Target, the phage head closure protein of Intestinibacter bartlettii (possibly one domain of it): MRIDEIELVKKAYKSDKIGNQIEVLEKTTVFCEVKSISRTEFYQAAQSGMKPGAAFIIYLFEYDNQDTVIYNDVEYKVIKTYKINENDIELTCERVIG
Starting binder, a nanobody: EVQLVESGGGLVQAGGSLRLSCAASGSTISESTHRWYRQAPGKQRELVASITYKGNTLYVDSVKGRFTISRDNAENTLYLQMNSLKPEDTAVYYCWDQSRYGINNKYWGQGTQVTVSS

Modelled complex:
């Protein structure tokens, strides 16, 4: 059982009482394995002008093309996904600075 | 405001069954992800079962085949059917709700005690 958690975030649209479309944020907490968040990689990226990165493994059925991950109050953008097997997907992410 | 009220706990002999309920108000069960957690004396709270708003379920290995998470949209209530109970299942059981939308979208119930005697 995976024991870490991340929030997956994407924009969604709801209808109000009179039929207008309004933009809302959809947030879903999912279980994950943290594959890599390297403090060494973070410092090297900062010195070379590269963005710090992270990788998370989650259950495939929980992924719905979200472009944003929040882990320990740090926001990341999903830059690549890789289906590892029928049950698991890896999200490769970059930290949002700013 | 979302409020969650657990019920159905109690004392049961090993091998027995209980059904826990979690009545929700201020949220719609079918638009939320739910979990049951438990905390035994002297231990950290641990996940037991989860059901996503899409209906996908997960169970920790120690309860697979014995516990079933479910919900009733008409009663806006989450359930945990617990069969073949063991003394190690003794804990306070908490329901947890994550509304699909919103900034602060996670809510806890107050808990219900389950005690399994040998």
């Amino acid at each position: 059982m995976r024991i870490d958690e991340i929030e997956l975030v994407k924009k969604a649209y709801k209808s109000d009482k009179i039929g207008n479309q309004i933009e809302v944020l959809e947030k879903t907490t999912v279980f994950c394995e943290v594959k890599s968040i390297s403090r060494t990689e973070f410092y090297q990226a900062a010195q070379s002008g590269m963005k710090p990165g992270a990788a998370f493994i989650i259950y495939l059925f929980e992924y719905d093309n979200q472009d944003t991950v929040i882990y320990n109050d740090v926001e990341y953008k999903v830059i690549k996904t890789y289906k590892i097997n029928e049950n698991d997907i890896e999200l490769t992410c970059e930290r949002v600075i700013g | 405001e979302v409020q969650l009220v657990e019920s159905g706990g109690g004392l049961v002999q090993a091998g027995g069954s209980l059904r826990l309920s979690c009545a929700a108000s201020g949220s719609t069960i079918s638009e939320s992800t739910h979990r049951w957690y438990r905390q035994a004396p002297g231990k950290q709270r641990e996940l037991v079962a989860s059901i996503t708003y899409k209906g996908n379920t997960l169970y920790v290995d120690s309860v697979k085949g014995r516990f079933t998470i479910s919900r009733d949209n008409a009663e806006n209530t989450l359930y945990l059917q617990m069969n073949s109970l063991k003394p190690e299942d003794t804990a306070v059981y908490y329901c947890w709700d994550q509304s699909r939308y919103g900034i602060n979208n996670k809510y806890w119930g107050q808990g219900t005690q389950v005690t399994v005697s040998s």

Residue numbers run sequentially along each chain as shown, not by an antibody numbering scheme.

Where does the starting binder sit? It lies mainly across strands of the target, touching E5, E7, V24, E26, K27, T28, T29, F31 and Y59, with F61 in a helix and M1 and D64 in loops. This surface mixes acidic residues with greasy and aromatic ones. The binder meets the acids with positive side chains: R35 in CDR1 pairs with E5, K54 in CDR2 with D64, and R100 and K106 in CDR3 with E26 and E7. L47 in the framework and L58 in CDR2 cover the greasy part, while Q98 in CDR3 hydrogen-bonds to T29.

Everything here is computed, not measured: a model predicts the structures, and its own rating of the interface, not a laboratory assay, decides each outcome.

Does N105->R make this binder stickier to the target?
Prediction: No, less sticky, so the working design stays as it is. N105, in CDR3, uses its side chain to hydrogen-bond to the backbone of the target's K27. With arginine the model finds no placement it trusts, so the new contacts can't be read. Arginine is longer and charged, and may simply not fit here in these surroundings.

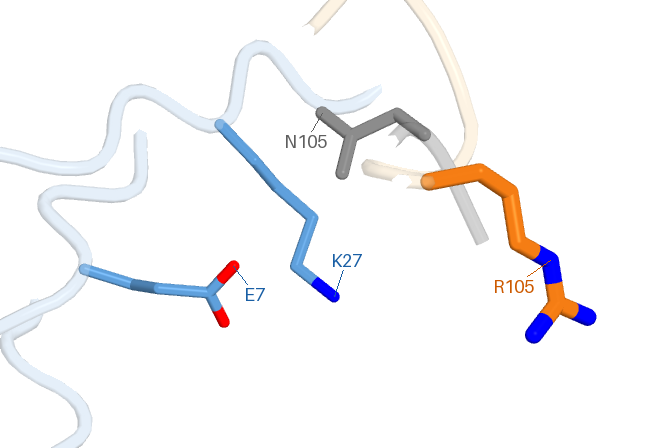
Close-up of N105->R laid onto the earlier design's pose, with the old side chain gray, the new one orange, and the target's E7 and K27 blue. The close-ups each come from a single predicted structure, whose polar contacts are dashed; some don't hold up in repeat predictions, and the text doesn't count them.

Does R100->K/G102->R reduce the binder's affinity for the target?
Prediction: Yes, it reduces it, and neither swap is kept. In CDR3, R100 forms a salt bridge with the target's E26 and a backbone-to-backbone hydrogen bond with K27; G102 only grazes L25 and K27. The variant's pose is too uncertain to read. Lysine keeps the positive charge, so the large side chain replacing glycine may be the disturbance, but the pair isn't separated.

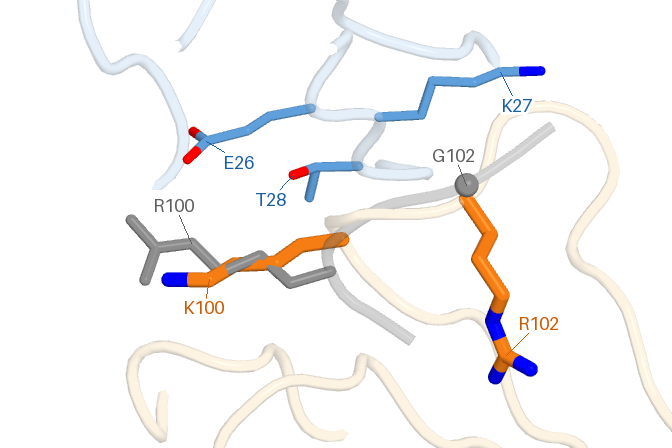
Close-up of R100->K/G102->R with the target's E26, K27 and T28.

State how the T33->N/N56->G/Q98->D/S99->T substitution alters the interaction between the binder and the target.
Prediction: It leaves the interaction about unaltered, and the working design stands. In CDR3, D98 keeps a hydrogen bond to the backbone of T29 but loses Q98's packing on T28 and T29 and its other bond to T29. T99 loses a slight touch on K27. In CDR2, G56 has only light contact with F61, where N56 packs; in CDR1, N33 gains a faint touch on T28. Aspartate's shorter side chain probably explains its smaller reach, yet the predicted binding doesn't suffer.

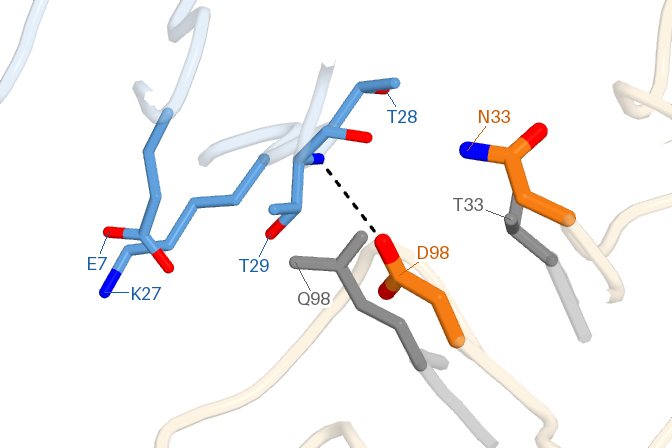
Close-up of T33->N and Q98->D with the target's E7, K27, T28 and T29.

True or false: compared with the working design, H34->N/N56->G/Q98->E/S99->T changes binding to the target very little.
Prediction: True, and nothing is carried forward. E98 keeps all of Q98's contacts with T28 and T29, although its negative charge now lies near the target's E7. G56 again gives up most of the packing on F61, T99 touches K27 as lightly as S99 does, and position 34 in CDR1 has no steady contact either way. Y53 gains a hydrogen bond to D64. Glutamate is about as long as glutamine, which likely lets it keep the same bonds.

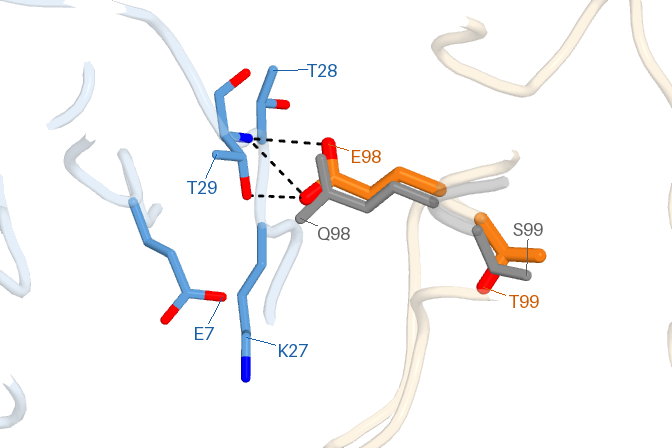
Close-up of Q98->E and S99->T with the target's E7, K27, T28 and T29.

Does K106->D make this binder stickier to the target?
Prediction: No, less sticky; K106 stays. This CDR3 lysine forms a salt bridge with the target's E7 and a hydrogen bond to T29. The aspartate variant has no pose reliable enough to interpret. As a single swap, though, it points at this position: a negative charge in place of a positive one would be expected to repel E7.

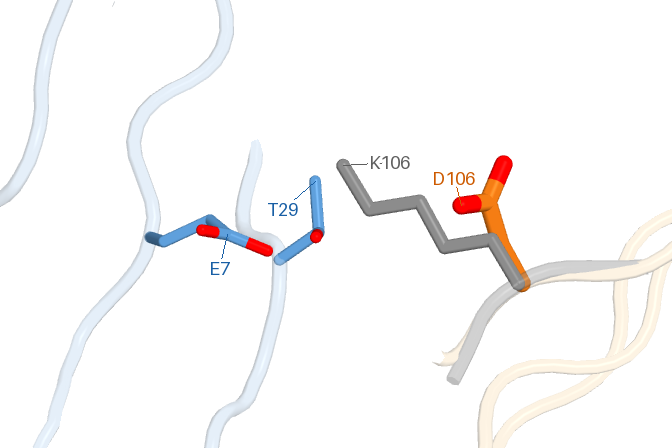
Close-up of K106->D laid onto the earlier design's pose, with the target's E7 and T29.

Does L58->V/Q98->E/S99->T/N105->R reduce the binder's affinity for the target?
Prediction: No, it raises it, and all four swaps enter the working design. R105 now forms a salt bridge with E7, packs on K27 and keeps the hydrogen bond to K27's backbone. K106 gives up its own salt bridge with E7. E98 still bonds to T29, T99 still grazes K27, and the smaller V58 in CDR2 keeps Y59 and F61 but loses M1 and F31. The added charge pairing at R105 may help, yet N105->R alone is predicted to weaken the starting design, so the credit belongs to the group.

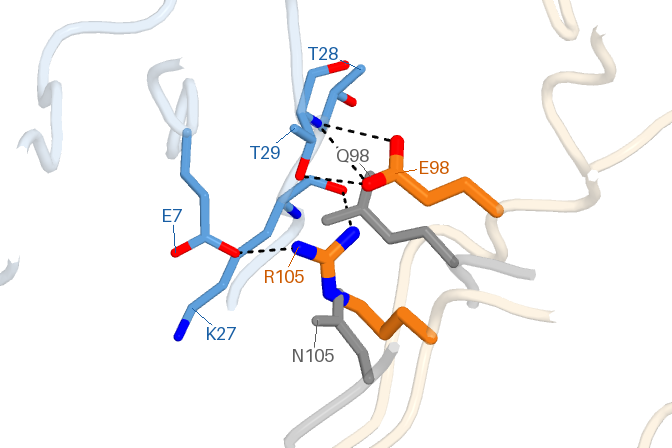
Close-up of Q98->E and N105->R with the target's E7, K27, T28 and T29.

State how the T52->Y/R105->V substitution alters the interaction between the binder and the target.
Prediction: The interaction is greatly diminished, and both swaps are dropped. T52, in CDR2, packs on the target's F61, and R105 holds E7 and K27. No dependable pose emerges for the variant. Valine has no charge to pair with E7, which may be part of the loss, but the bulkier tyrosine arrives at the same time.

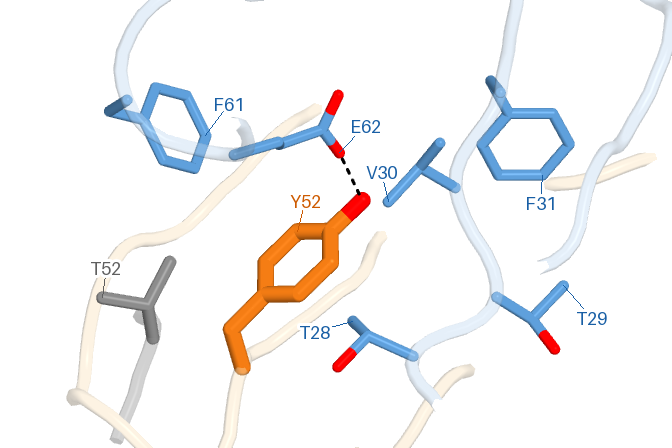
Close-up of T52->Y with the target's T28, T29, V30, F31, F61 and E62.

True or false: compared with the working design, T99->S/Y101->S changes binding to the target very little.
Prediction: False; binding deteriorates, and the working design is unchanged. Y101, in CDR3, packs on K14, V24 and E26 and hydrogen-bonds to E26, while T99 only brushes K27. The variant's contacts can't be read with confidence. Serine is far smaller than tyrosine and has no ring, so lost packing at 101 is a reasonable suspicion, though not an isolated one.

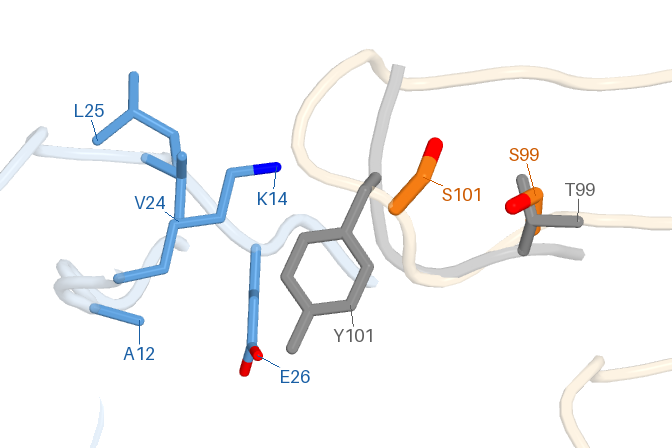
Close-up of T99->S/Y101->S with the target's A12, K14, V24, L25 and E26.

Does T33->N/Y101->F make this binder stickier to the target?
Prediction: Yes, stickier, and both swaps join the working design. F101 loses the hydrogen bond to E26 but packs more widely, on A12, K14, V24, L25 and E26. N33 adds a faint touch on T28. A phenylalanine ring without the polar hydroxyl probably suits the greasy A12, V24 and L25, though the two swaps aren't tested apart.

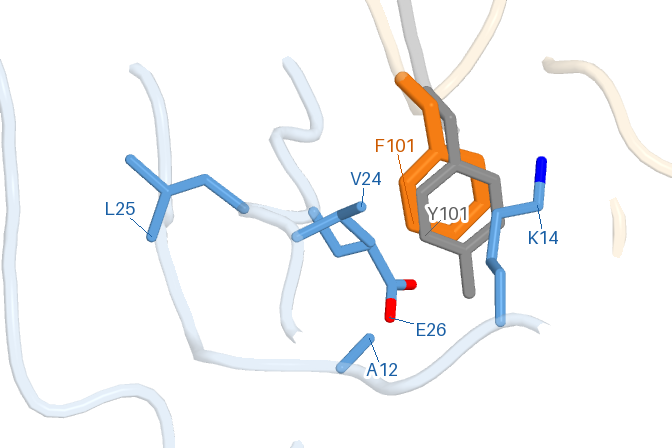
Close-up of Y101->F with the target's A12, K14, V24, L25 and E26.

Does T52->S/Y53->P reduce the binder's affinity for the target?
Prediction: Yes, it reduces it, so T52 and Y53 remain. Both sit in CDR2 and touch the target lightly, T52 at F61 and E62, Y53 at E26 and D64. Their replacements make no steady contact. N33 gains a hydrogen bond to the backbone of T29, which evidently doesn't make up for it. The smaller side chains may leave this edge uncovered.

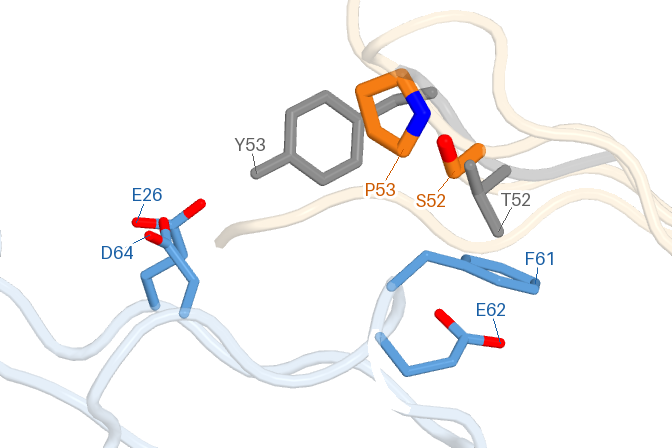
Close-up of T52->S/Y53->P with the target's E26, F61, E62 and D64.

State how the N33->S/R35->I/Y53->L/F101->Y substitution alters the interaction between the binder and the target.
Prediction: The interaction is greatly diminished, and none of the four is kept. R35 pairs with E5 and packs on F31, F101 covers the patch from A12 to E26, and N33 and Y53 contribute only light touches. The model offers no trustworthy pose. Isoleucine can't pair with E5, a plausible part of the loss, but four changes at once leave the cause open.

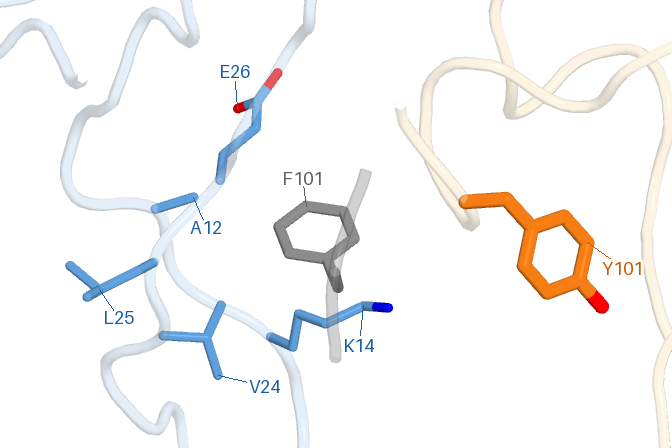
Close-up of F101->Y laid onto the earlier design's pose, with the target's A12, K14, V24, L25 and E26.

True or false: compared with the working design, F101->Y/R105->N changes binding to the target very little.
Prediction: False; binding deteriorates, and F101 and R105 stay. Y101 no longer packs on A12 or L25, and N105 barely reaches E7 and K27. K106 takes up a salt bridge with E7 and V60 packs on M1, but K54 loses its salt bridge with D64. The likeliest reading is that reduced greasy packing and the lost R105 contacts outweigh the gains.

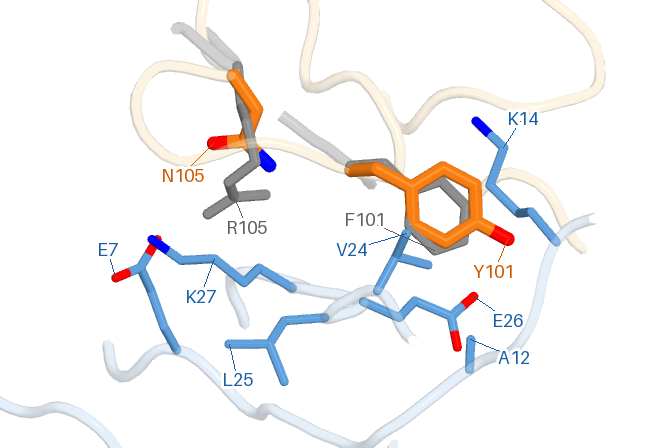
Close-up of F101->Y/R105->N with the target's E7, A12, K14, V24, L25, E26 and K27.

Does E98->Q/R105->N make this binder stickier to the target?
Prediction: No, less sticky, and the working design holds. Q98 keeps every contact E98 makes with T28 and T29 and removes a negative charge from beside E7. N105 keeps the hydrogen bond to K27's backbone but not the salt bridge with E7, which K106 takes over. R35 and I103 gain hydrogen bonds, while K54 loses D64 and F101 loses L25. With gains and losses this mixed, the contacts don't clearly explain the drop.

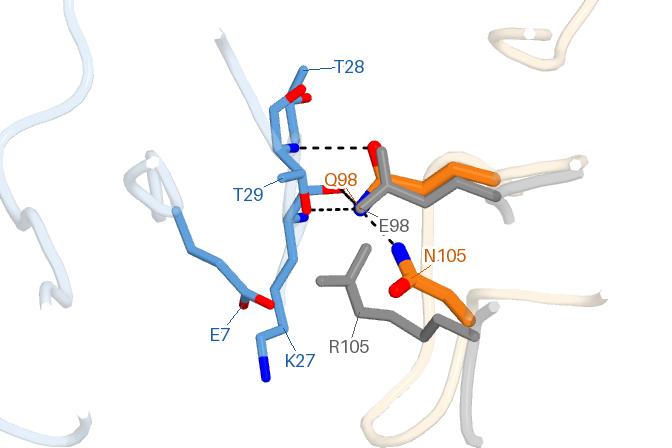
Close-up of E98->Q/R105->N with the target's E7, K27, T28 and T29.

Does V58->L/R105->N reduce the binder's affinity for the target?
Prediction: No, it leaves it about as is, and neither swap is adopted. L58 regains packing on M1 and F31 beside Y59 and F61. N105 only grazes K27, but K106 again pairs with E7 and I103's backbone hydrogen-bonds to K27. The larger leucine's extra greasy contact may offset what R105 gives up.

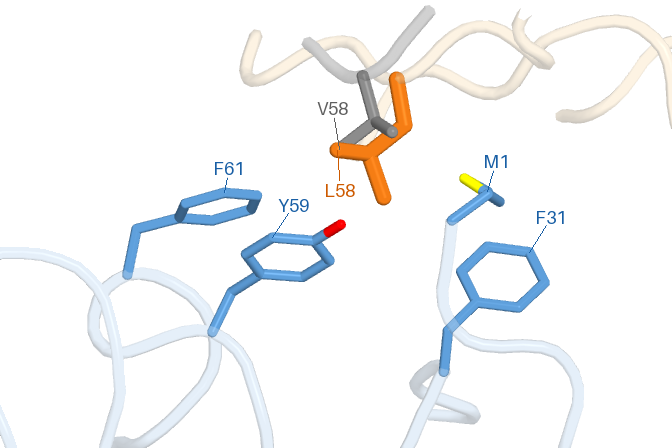
Close-up of V58->L with the target's M1, F31, Y59 and F61.

State how the S50->Y substitution alters the interaction between the binder and the target.
Prediction: The interaction is greatly enhanced, and Y50 enters the working design. S50, in CDR2, already packs on F31; Y50 does too, and adds a hydrogen bond to E62. The salt bridge between K54 and D64 disappears, without spoiling the result. This is a single swap, so the predicted gain belongs to it, probably because an aromatic ring offers F31 far more surface than serine can.

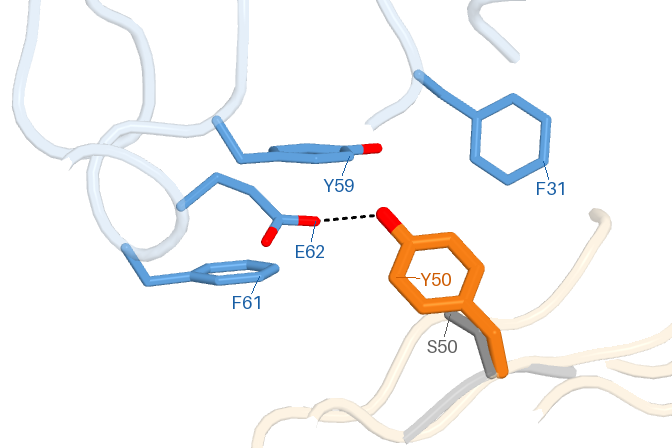
Close-up of S50->Y with the target's F31, Y59, F61 and E62.

True or false: compared with the working design, Y50->F/V58->F changes binding to the target very little.
Prediction: True, and Y50 and V58 are retained. F50 loses the hydrogen bond to E62 but packs on both F31 and F61. F58 packs on M1 and Y59, giving up F61, and K54 regains its salt bridge with D64. The ring at position 50 may therefore matter more than its hydroxyl, although the change at 58 could be masking a cost.

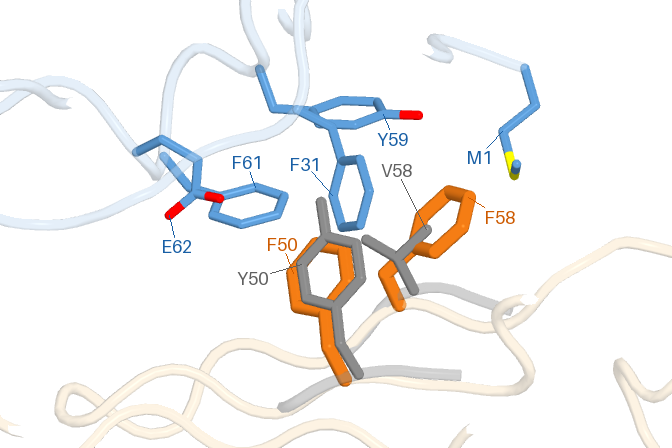
Close-up of Y50->F/V58->F with the target's M1, F31, Y59, F61 and E62.

Does N33->H make this binder stickier to the target?
Prediction: No, less sticky, so N33 stays in CDR1. Histidine actually packs on T28, where asparagine only grazes it. The listed contacts give no reason for the decline, a reminder that more contact at one residue need not mean a better interface.

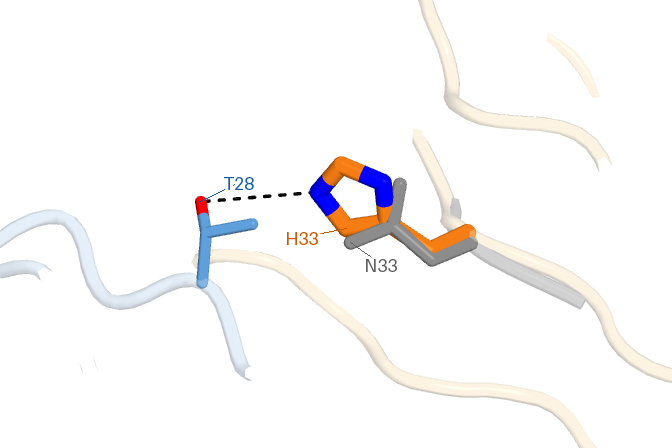
Close-up of N33->H with the target's T28.

Does R35->S/N56->V reduce the binder's affinity for the target?
Prediction: Yes, it reduces it greatly, and both swaps are rejected. R35 forms the salt bridge with E5 and packs on F31; N56, in CDR2, packs on F61. The variant yields no pose worth interpreting. Serine is short and uncharged, so it can't replace the pairing with E5, which may be much of the loss, though valine at 56 could contribute.

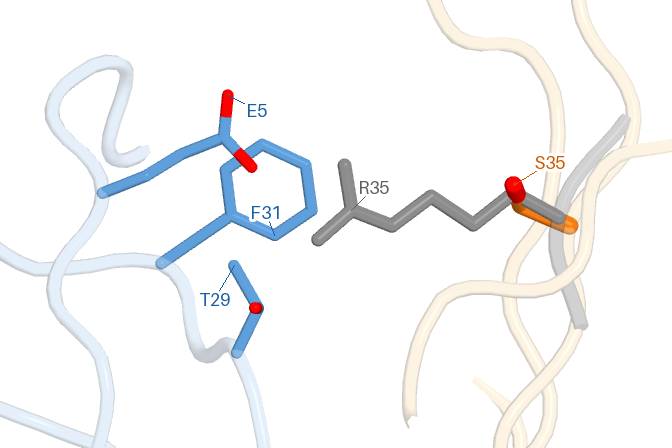
Close-up of R35->S laid onto the earlier design's pose, with the target's E5, T29 and F31.

Which design is best overall? The one completed by S50->Y, predicted to bind far better than the start. It carries T33->N, S50->Y, L58->V, Q98->E, S99->T, Y101->F and N105->R: EVQLVESGGGLVQAGGSLRLSCAASGSTISESNHRWYRQAPGKQRELVAYITYKGNTVYVDSVKGRFTISRDNAENTLYLQMNSLKPEDTAVYYCWDETRFGINRKYWGQGTQVTVSS

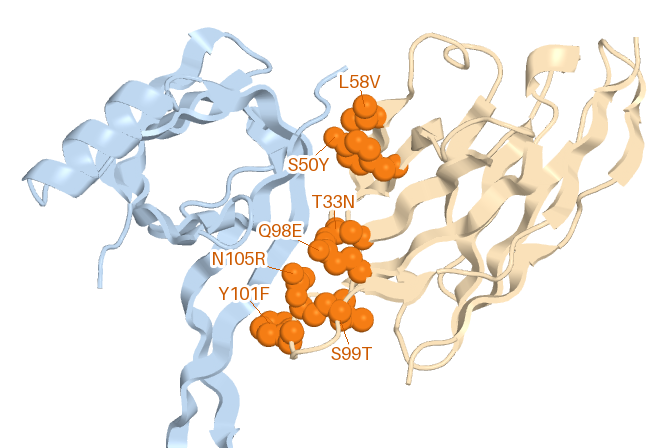
The whole final complex, target pale blue and binder pale orange, with the side chains that differ from the start as orange spheres.

What does this target want from a binder?
Prediction: The predictions favor an aromatic side chain at position 50, against F31. This is the clearest lesson, since tyrosine earns its large gain alone, and phenylalanine holds level alongside another swap. They also favor a broad ring at 101 over A12, K14, V24, L25 and E26, with phenylalanine looking better than tyrosine or serine, though always in combined swaps.

Positive charge suits the acidic residues. R35 faces E5, and both variants lacking it fall far, each with other changes. R100 faces E26, and K106 should not become aspartate. R105 can hold E7, but its value depends on its surroundings: arginine hurts the starting design when added alone, and asparagine is tolerated beside L58, where K106 takes over E7.

Position 58 accepts valine, leucine or phenylalanine in the combinations tried, so a greasy side chain seems to be enough. Position 98 works with glutamine or glutamate, both able to bond to T29. At 33, asparagine is favored over histidine. The predictions advise against combining changes at 52 with changes at 53 or 105, and they caution against judging a swap by its contact count alone.